Student: The target is the ribosomal protein S18 acetylase RimI-like enzyme, with this sequence: MEGRFEEVDIRRAKPADAGDIARVQVDAWRETYAGVLPAPILADLDVVSRAEKWAQDIESTEIHTWVATARDLGIVGFASLGPSQDADVTRTTQELYAIYLVPDAWGKGIARGLMKTVFEEVPDGADLTLWVIADNARALQFYRRHGFLDDGVERHSNADGAGAVEVRYRRRG

The starting minibinder is: MEEDEDEIFEAVRRLLKENKDASRSELLRIVSDYLESAGVSSRTRRAVAIYLRMYFDDGRNGADVI

Folding the sequences together gives this model.
């Protein structure tokens, strides 16, 4: 099936894409965290409630969402960009909220295409940040190849500081 | 002593269900208190944190999958 990903196009998301976006996210989580989370937990991930959240973001005037579409496969990836909500950034700092591909689309240049589209939307001179789980070596390598560097900031995913460690990466504008 | 990760996750899911009307902050505290009392390993604690990140995902919780 060599031709499955030959005609990939990147476009702005529409509200009707929200269900497919949620499925892409859930499929990517299932593959990434297989062997990390119990199989029943991954099986129970709720696509419907996530689609509702993505539909809200797609309607937003401050959040930019793109999909990558492949002929005969439909939506195979997406990315989401908006203002950073972190307390230690400037008002122009943007954040990559999400970038996801279905597992079959990995390693084919599609994430690079989504990232280039994101970069074109970031205002000239504005920094772009993201948060990533520190143990995700594949994602960290991808971000480093795209000009992001560890910016020295960590956070935990729960209030007592015992949760997953997330690191902030930054691409300077 | 080996912990049973499946039982820990089932307990976490039960806590979330039983407290579905609580705020995100309170749910996180409830789960954190449970994990501390159960003495779970740092590995299991990290796995639960990843799950909670997914559970509470509102599209702003990071770009951790490529």
């Amino acid at each position: 099936m060599e031709g499955r990903f030959e005609e990939v196009d990147i476009r702005r998301a529409k509200p009707a894409d929200a269900g497919d976006i949620a499925r892409v996210q859930v499929d990517a989580w299932r593959e990434t965290y297989a062997g990390v989370l119990p199989a029943p937990i991954l099986a129970d991930l709720d696509v419907v409630s996530r689609a509702e959240k993505w539909a809200q973001d797609i309607e937003s005037t401050e959040i930019h969402t793109w999909v990558a579409t492949a002929r005969d496969l439909g939506i195979v990836g997406f990315a989401s960009l908006g203002p950073s909500q972190d307390a230690d950034v400037t008002r122009t700092t943007q954040e990559l909220y999400a970038i996801y591909l279905v597992p079959d689309a990995w390693g084919k240049g599609i994430a690079r295409g989504l990232m280039k589209t994101v970069f074109e939307e970031v205002p000239d001179g504005a920094d772009l940040t993201l948060w990533v789980i520190a143990d995700n070596a594949r994602a960290l390598q991808f971000y480093r190849r795209h000009g992001f560097l560890d910016d020295g900031v960590e956070r935990h995913s729960n209030a007592d500081g015992a949760g997953a460690v997330e690191v902030r990466y930054r691409r300077r504008g | 002593m080996e912990e049973d990760e499946d039982e820990i996750f089932e307990a976490v899911r039960r806590l979330l269900k039983e407290n579905k009307d609580a705020s995100r902050s309170e749910l996180l505290r409830i789960v954190s208190d449970y994990l501390e009392s159960a003495g779970v390993s740092s590995r299991t604690r990290r796995a639960v944190a990843i799950y909670l990140r997914m559970y509470f995902d509102d599209g702003r919780n990071g770009a951790d999958v490529i």

Tutor: Every structure and effect on binding we discuss is computed, not measured.

Student: What does R to F at binder position 60 do?

Tutor: It scores below the starting design, our reference. R60, in the binder's terminal loop, forms a salt bridge with the target's D57 and rests against its Y97. Phenylalanine loses the charge pair and only grazes Y97, apparently offering little in exchange.

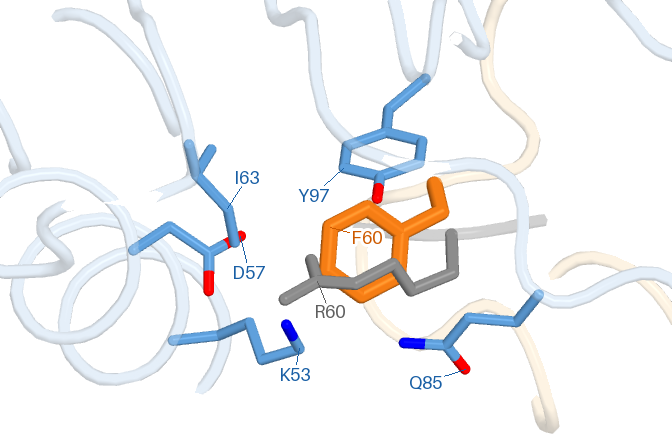
R to F at position 60 near target D57 and Y97, with the old side chain gray, the new one orange and target residues blue. The close-ups each come from a single predicted structure, whose polar contacts are dashed; the discussion ignores those that don't recur across predictions.

Student: How about M to I at position 54, D to S at 57 and N to S at 61?

Tutor: The score is about level with the reference. In helix 3, I54 keeps the target's W29 and Y33 but no longer reaches L37 or L45. In the loop, S57 gives up a hydrogen bond to target Q25 and a salt bridge with R50, while position 61 stays peripheral. The contacts don't explain why these losses cost so little.

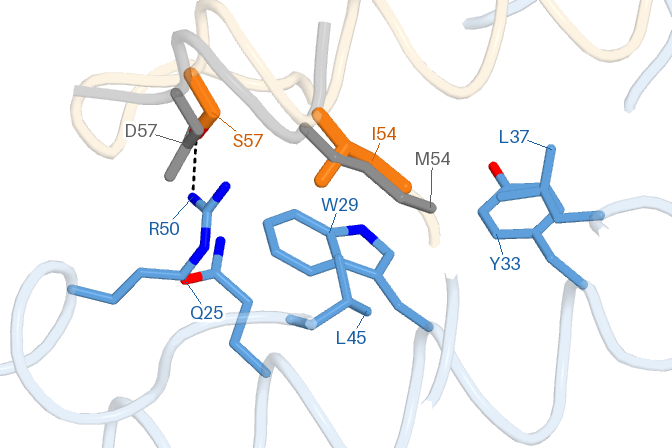
M to I at position 54 and D to S at 57, with target Q25, W29, Y33 and R50.

Student: And A to F at position 49?

Tutor: Predicted binding hardly changes. A49, in helix 3, sits against the target's G163 and A164. The much larger ring finds no lasting partner, so its bulk seems to go unused.

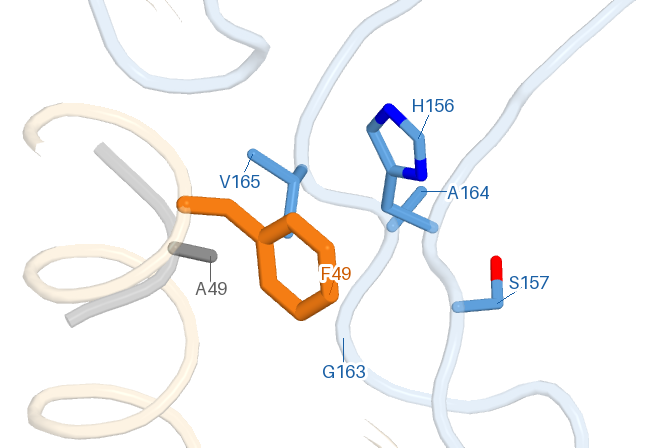
A to F at position 49, near target G163 and A164.

Student: What about A to M at position 49, Y to D at 51 and R to H at 53?

Tutor: This candidate scores far below the reference, and the binder cannot be placed reliably. In the reference, Y51 covers target I41 and R53 pairs with target E166. Putting a charge beside a hydrophobic residue or losing that salt bridge could hurt, but these helix 3 substitutions can't be separated.

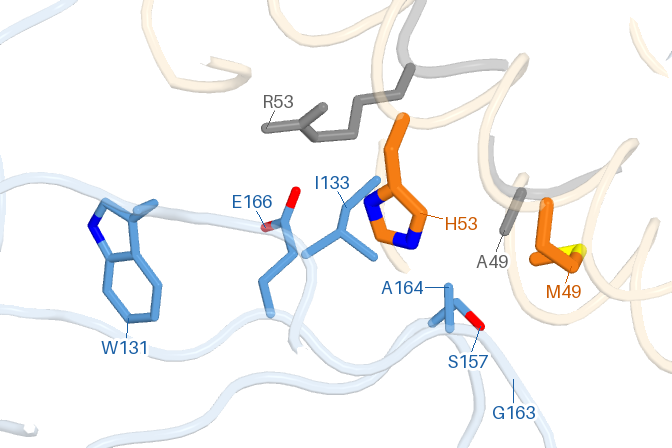
R to H at position 53 and A to M at 49, with target I133, G163, A164 and E166.

Student: Suppose we make A to M at position 47, D to I at 57 and R to L at 60?

Tutor: Together they leave the score about where it is. M47 reaches from helix 3 onto the target's V36 and L37. I57 still touches target R50, but both loop positions lose their salt bridges. The added hydrophobic contact may offset that.

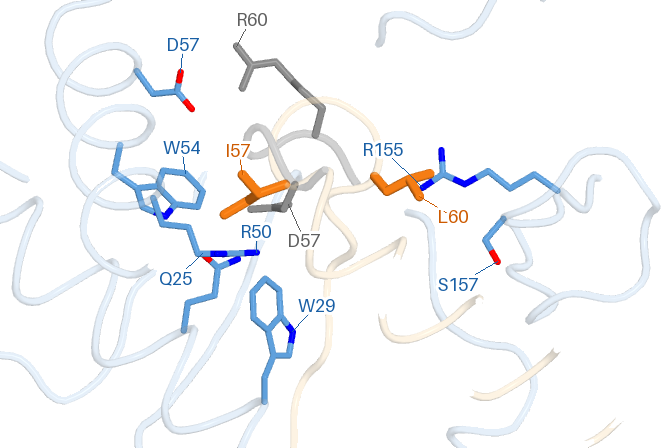
D to I at position 57 and R to L at 60, with target Q25, R50, D57 and R155.

Student: What follows from R to P at position 45, D to Q at 57 and A to G at 63?

Tutor: They are predicted to weaken binding. Q57 cannot form the salt bridge with target R50. In the loop, G63 loses alanine's packing against target L96, A98 and I99, and a backbone bond with W131. P45 makes little contact but might strain helix 3. Any of these could contribute.

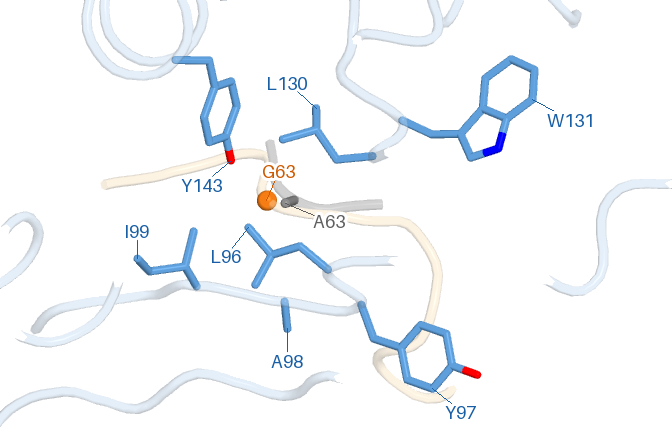
A to G at position 63, among target L96, A98, I99, W131 and Y143.

Student: And F to M at position 9, I to A at 50 and D to L at 57?

Tutor: The score falls far below the reference, with no dependable binding arrangement. In the reference, F9 in helix 1 covers target L37, P38 and I41, and I50 in helix 3 covers Y33 and L37. Thinning this hydrophobic cluster while removing the charge at binder position 57 is plausibly too much at once.

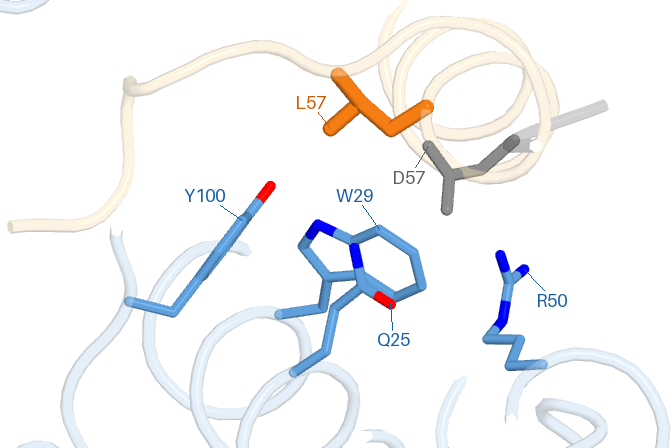
D to L at position 57, near target Q25, W29 and R50.

Student: What happens with R to Y at position 46?

Tutor: It scores above the reference and takes its place. R46, in helix 3, only brushes the target's D135. Tyrosine lies against target V36 and A164, and the binder's A47 now meets V36 too. A broad ring probably suits these small nonpolar side chains better than a flexible, charged arginine.

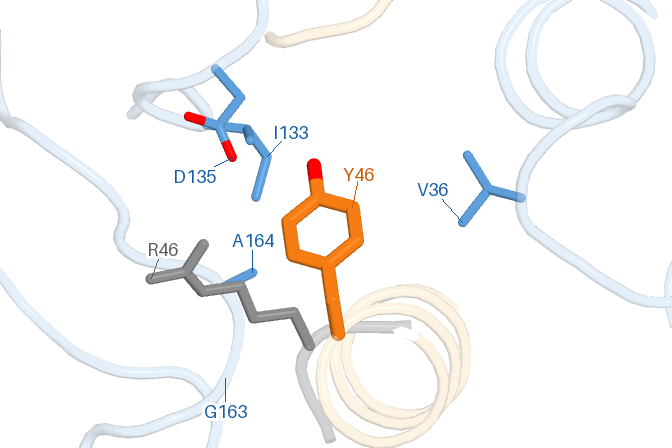
R to Y at position 46, with target V36, D135 and A164.

Student: With Y46 in place, what about D to Y at position 57, A to H at 63 and V to I at 65?

Tutor: Weaker binding is predicted. H63 touches more of the target's strands, including Y97 and L130, and in the same loop I65 adds target T32. Y57 gains target W54 but loses the polar bonds to Q25 and R50. More contact need not mean a better fit.

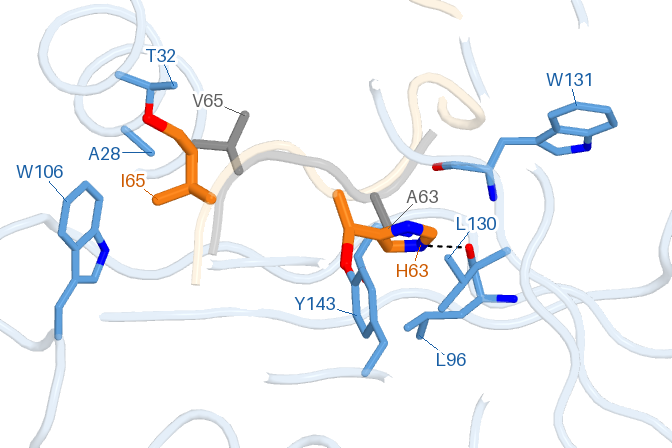
A to H at position 63 and V to I at 65, with target A28, T32, L96, L130 and W131.

Student: And D to Y at position 57 alone?

Tutor: That also scores below the reference. The ring lies against target Q25, W29 and W54, which apparently doesn't repay the lost hydrogen bond and salt bridge. This substitution could account for the previous drop, so the other two remain unjudged.

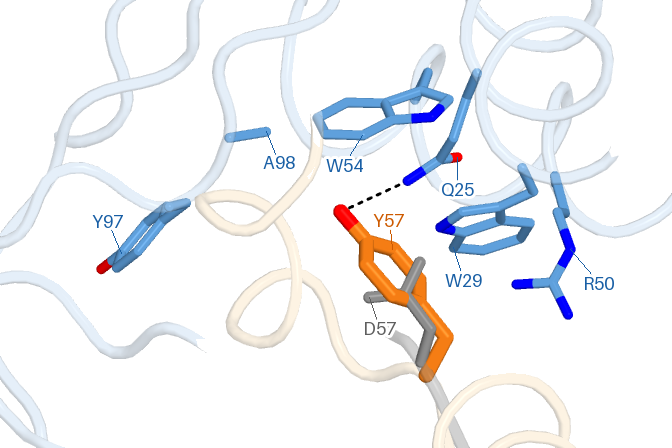
D to Y at position 57, with target Q25, W29, R50 and W54.

Student: How does R to Q at position 13 fare?

Tutor: About as well as the reference. From helix 1, glutamine still touches the target's I41 but loses the salt bridge with its D44, suggesting that this charge pair matters little.

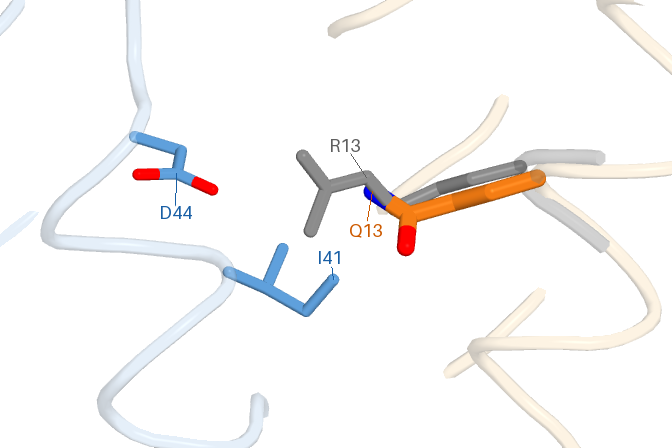
R to Q at position 13, beside target I41 and D44.

Student: What of R to E at position 43, Y to T at 51 and L to V at 52?

Tutor: They are predicted to weaken binding greatly. T51 scarcely reaches target I41, and the binder's F9 loses target L37. Positions 43 and 52 have little target contact before or after. Threonine and valine branch close to the backbone and might also unsettle helix 3, though no single cause is isolated.

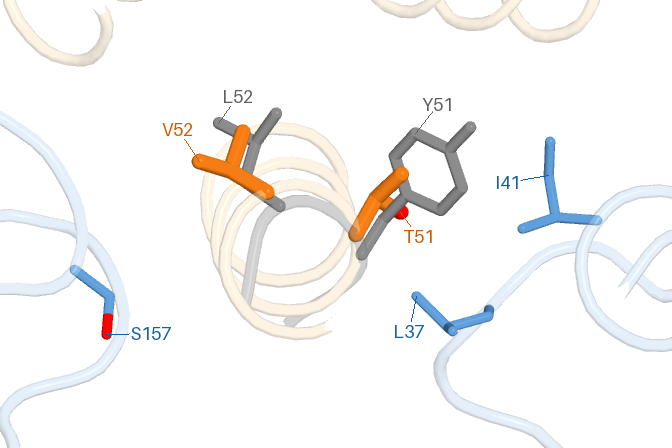
Y to T at position 51 and L to V at 52, with target L37, I41 and S157.

Student: And A to V at position 49, R to Y at 60 and I to L at 66?

Tutor: This one scores far below the reference, and the binder shifts. The terminal I66 sits among target I99, A139, F142 and Y143, whereas L66 lies by W106 and R138. V49 moves to target S157 and N158, and Y60 loses the salt bridge with target D57. Which substitution drives the shift is unclear.

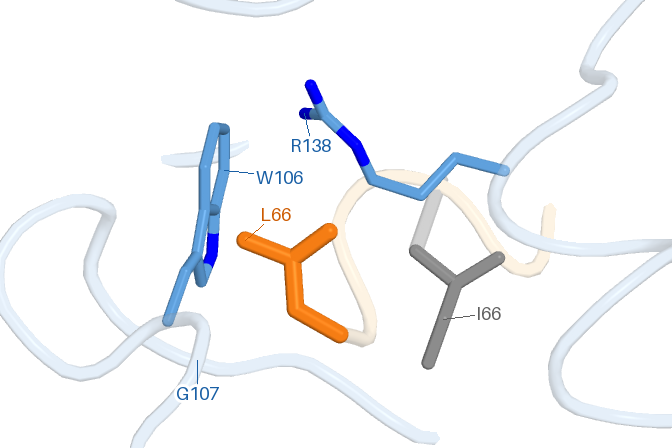
I to L at position 66 near target W106 and R138, with the old binder overlaid on the new pose.

Student: What does N to S at position 61 do alone?

Tutor: It makes no real difference to the score. A backbone hydrogen bond to the target's R155 disappears and serine makes only glancing contacts, so that bond looks dispensable.

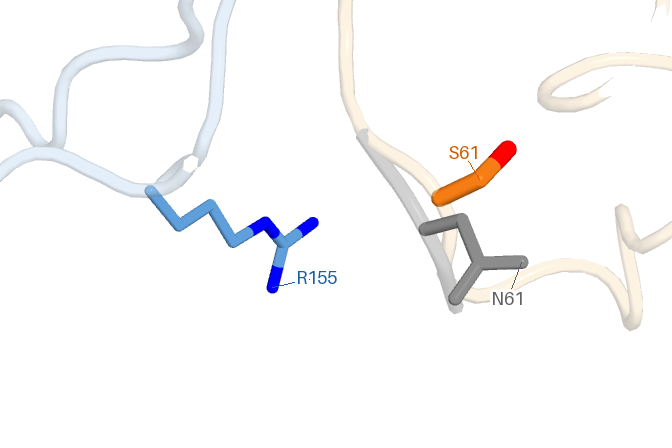
N to S at position 61, near target R155.

Student: And L to P at position 52?

Tutor: A large loss of binding is predicted, and no trustworthy placement emerges. L52 has no lasting target contact, so the cause is probably structural. Proline lacks the backbone hydrogen a helix needs and may distort helix 3, which carries much of the interface.

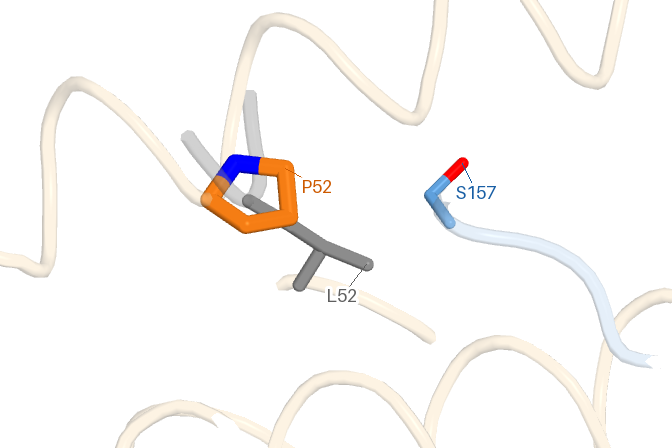
L to P at position 52, near target S157.

Student: How about A to S at position 49, M to I at 54 and V to I at 65?

Tutor: The combination is predicted to strengthen binding and becomes the reference. S49 keeps target G163 and hydrogen-bonds to the backbone of A164. I54 retains target W29 and Y33 but releases L37 and L45. I65 adds target W29, T32 and Y33 to valine's A28 and Y100. The new bond and fuller packing may both help, but none of the three is tested alone.

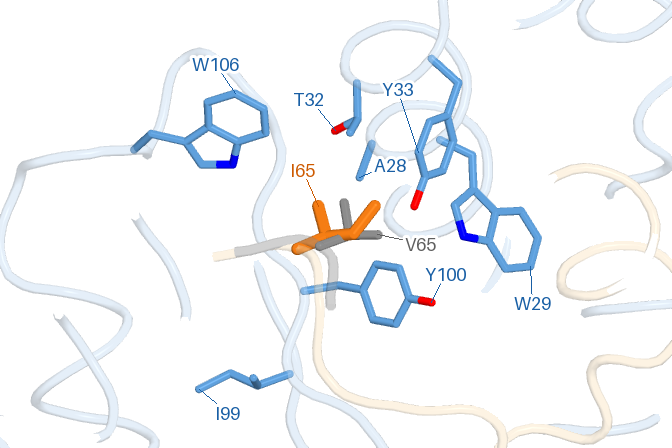
V to I at position 65, with target A28, W29, T32, Y33 and Y100.

Student: From that reference, what about R to G at position 29?

Tutor: The score is essentially unchanged. R29, in helix 2, only skims the target's A159, so there seems to be little contact for glycine to lose.

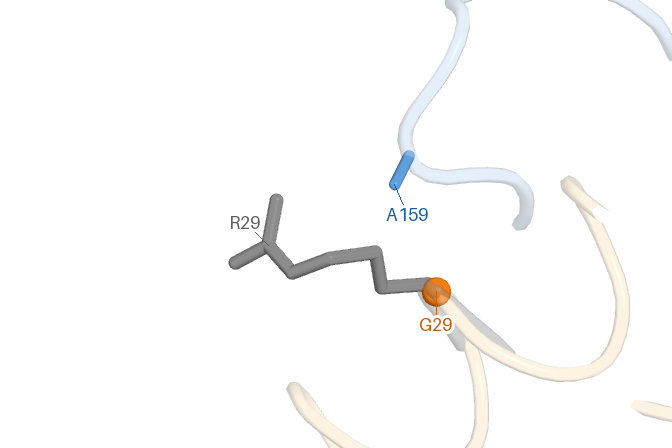
R to G at position 29, near target A159.

Student: And D to S at position 57 alone?

Tutor: It scores below the reference. Serine hydrogen-bonds to target R50 but loses the salt bridge and the contacts with Q25, W29 and K53. Aspartate's charge and reach seem useful here, although serine and isoleucine are tolerated in earlier combinations, so context matters.

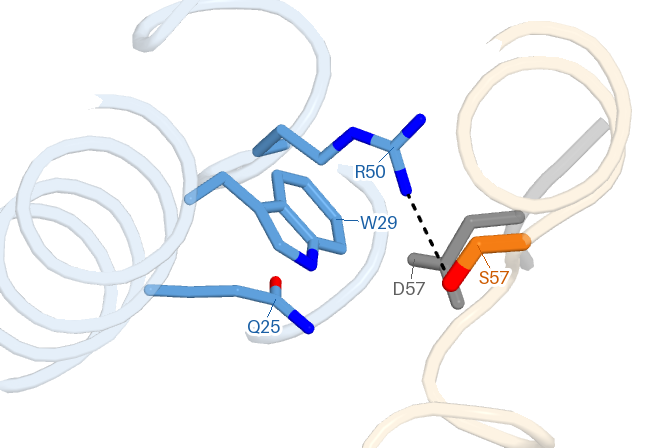
D to S at position 57, with target Q25, W29 and R50.

Student: What about Y to L at position 51, A to H at 63 and I to V at 66?

Tutor: These are predicted to weaken binding. L51 hardly reaches target I41, and V66 keeps target A139 and F142 but loses I99 and Y143. H63 makes more contacts, yet the binder's D64 and I65 lose some, perhaps through crowding. The separate effects are unknown.

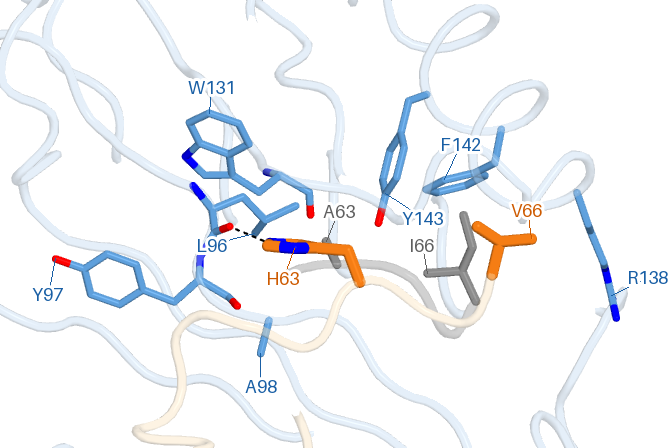
A to H at position 63 and I to V at 66, with target L96, W131, F142 and Y143.

Student: Which design comes out best overall?

Tutor: The one carrying Y46, S49, I54 and I65, which scores far above the start and has a confidently predicted interface: MEEDEDEIFEAVRRLLKENKDASRSELLRIVSDYLESAGVSSRTRYAVSIYLRIYFDDGRNGADII

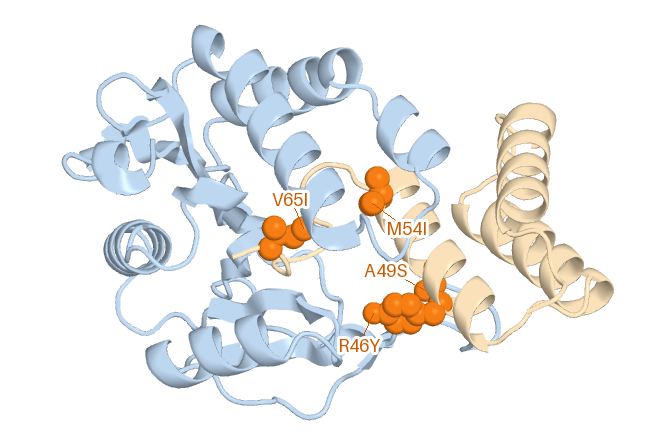
The final complex, with the target pale blue, the binder pale orange and side chains that differ from the start as orange spheres.

Student: So what does this target want from a binder?

Tutor: The predictions favor hydrophobic cover from binder F9, Y46, I50, Y51 and I54 over the target's W29, Y33, V36, L37, P38 and I41, with Y46 the one gain traced to a single substitution. In the terminal loop, they favor a small A63 against the target's strands, I65 near its T32 and Y100, and I66 by its F142 and Y143. They also favor S49 bonding to the target's backbone, though these loop and serine preferences rest on combined substitutions.

For charges, they favor binder D57 facing target R50 and binder R60 facing target D57, and the best design keeps R53 opposite target E166. Binder positions 13, 29 and 61 appear tolerant. The predictions argue against proline within helix 3, aromatic rings at 57 or 60 and, less certainly, smaller side chains at 50, 51 or 66.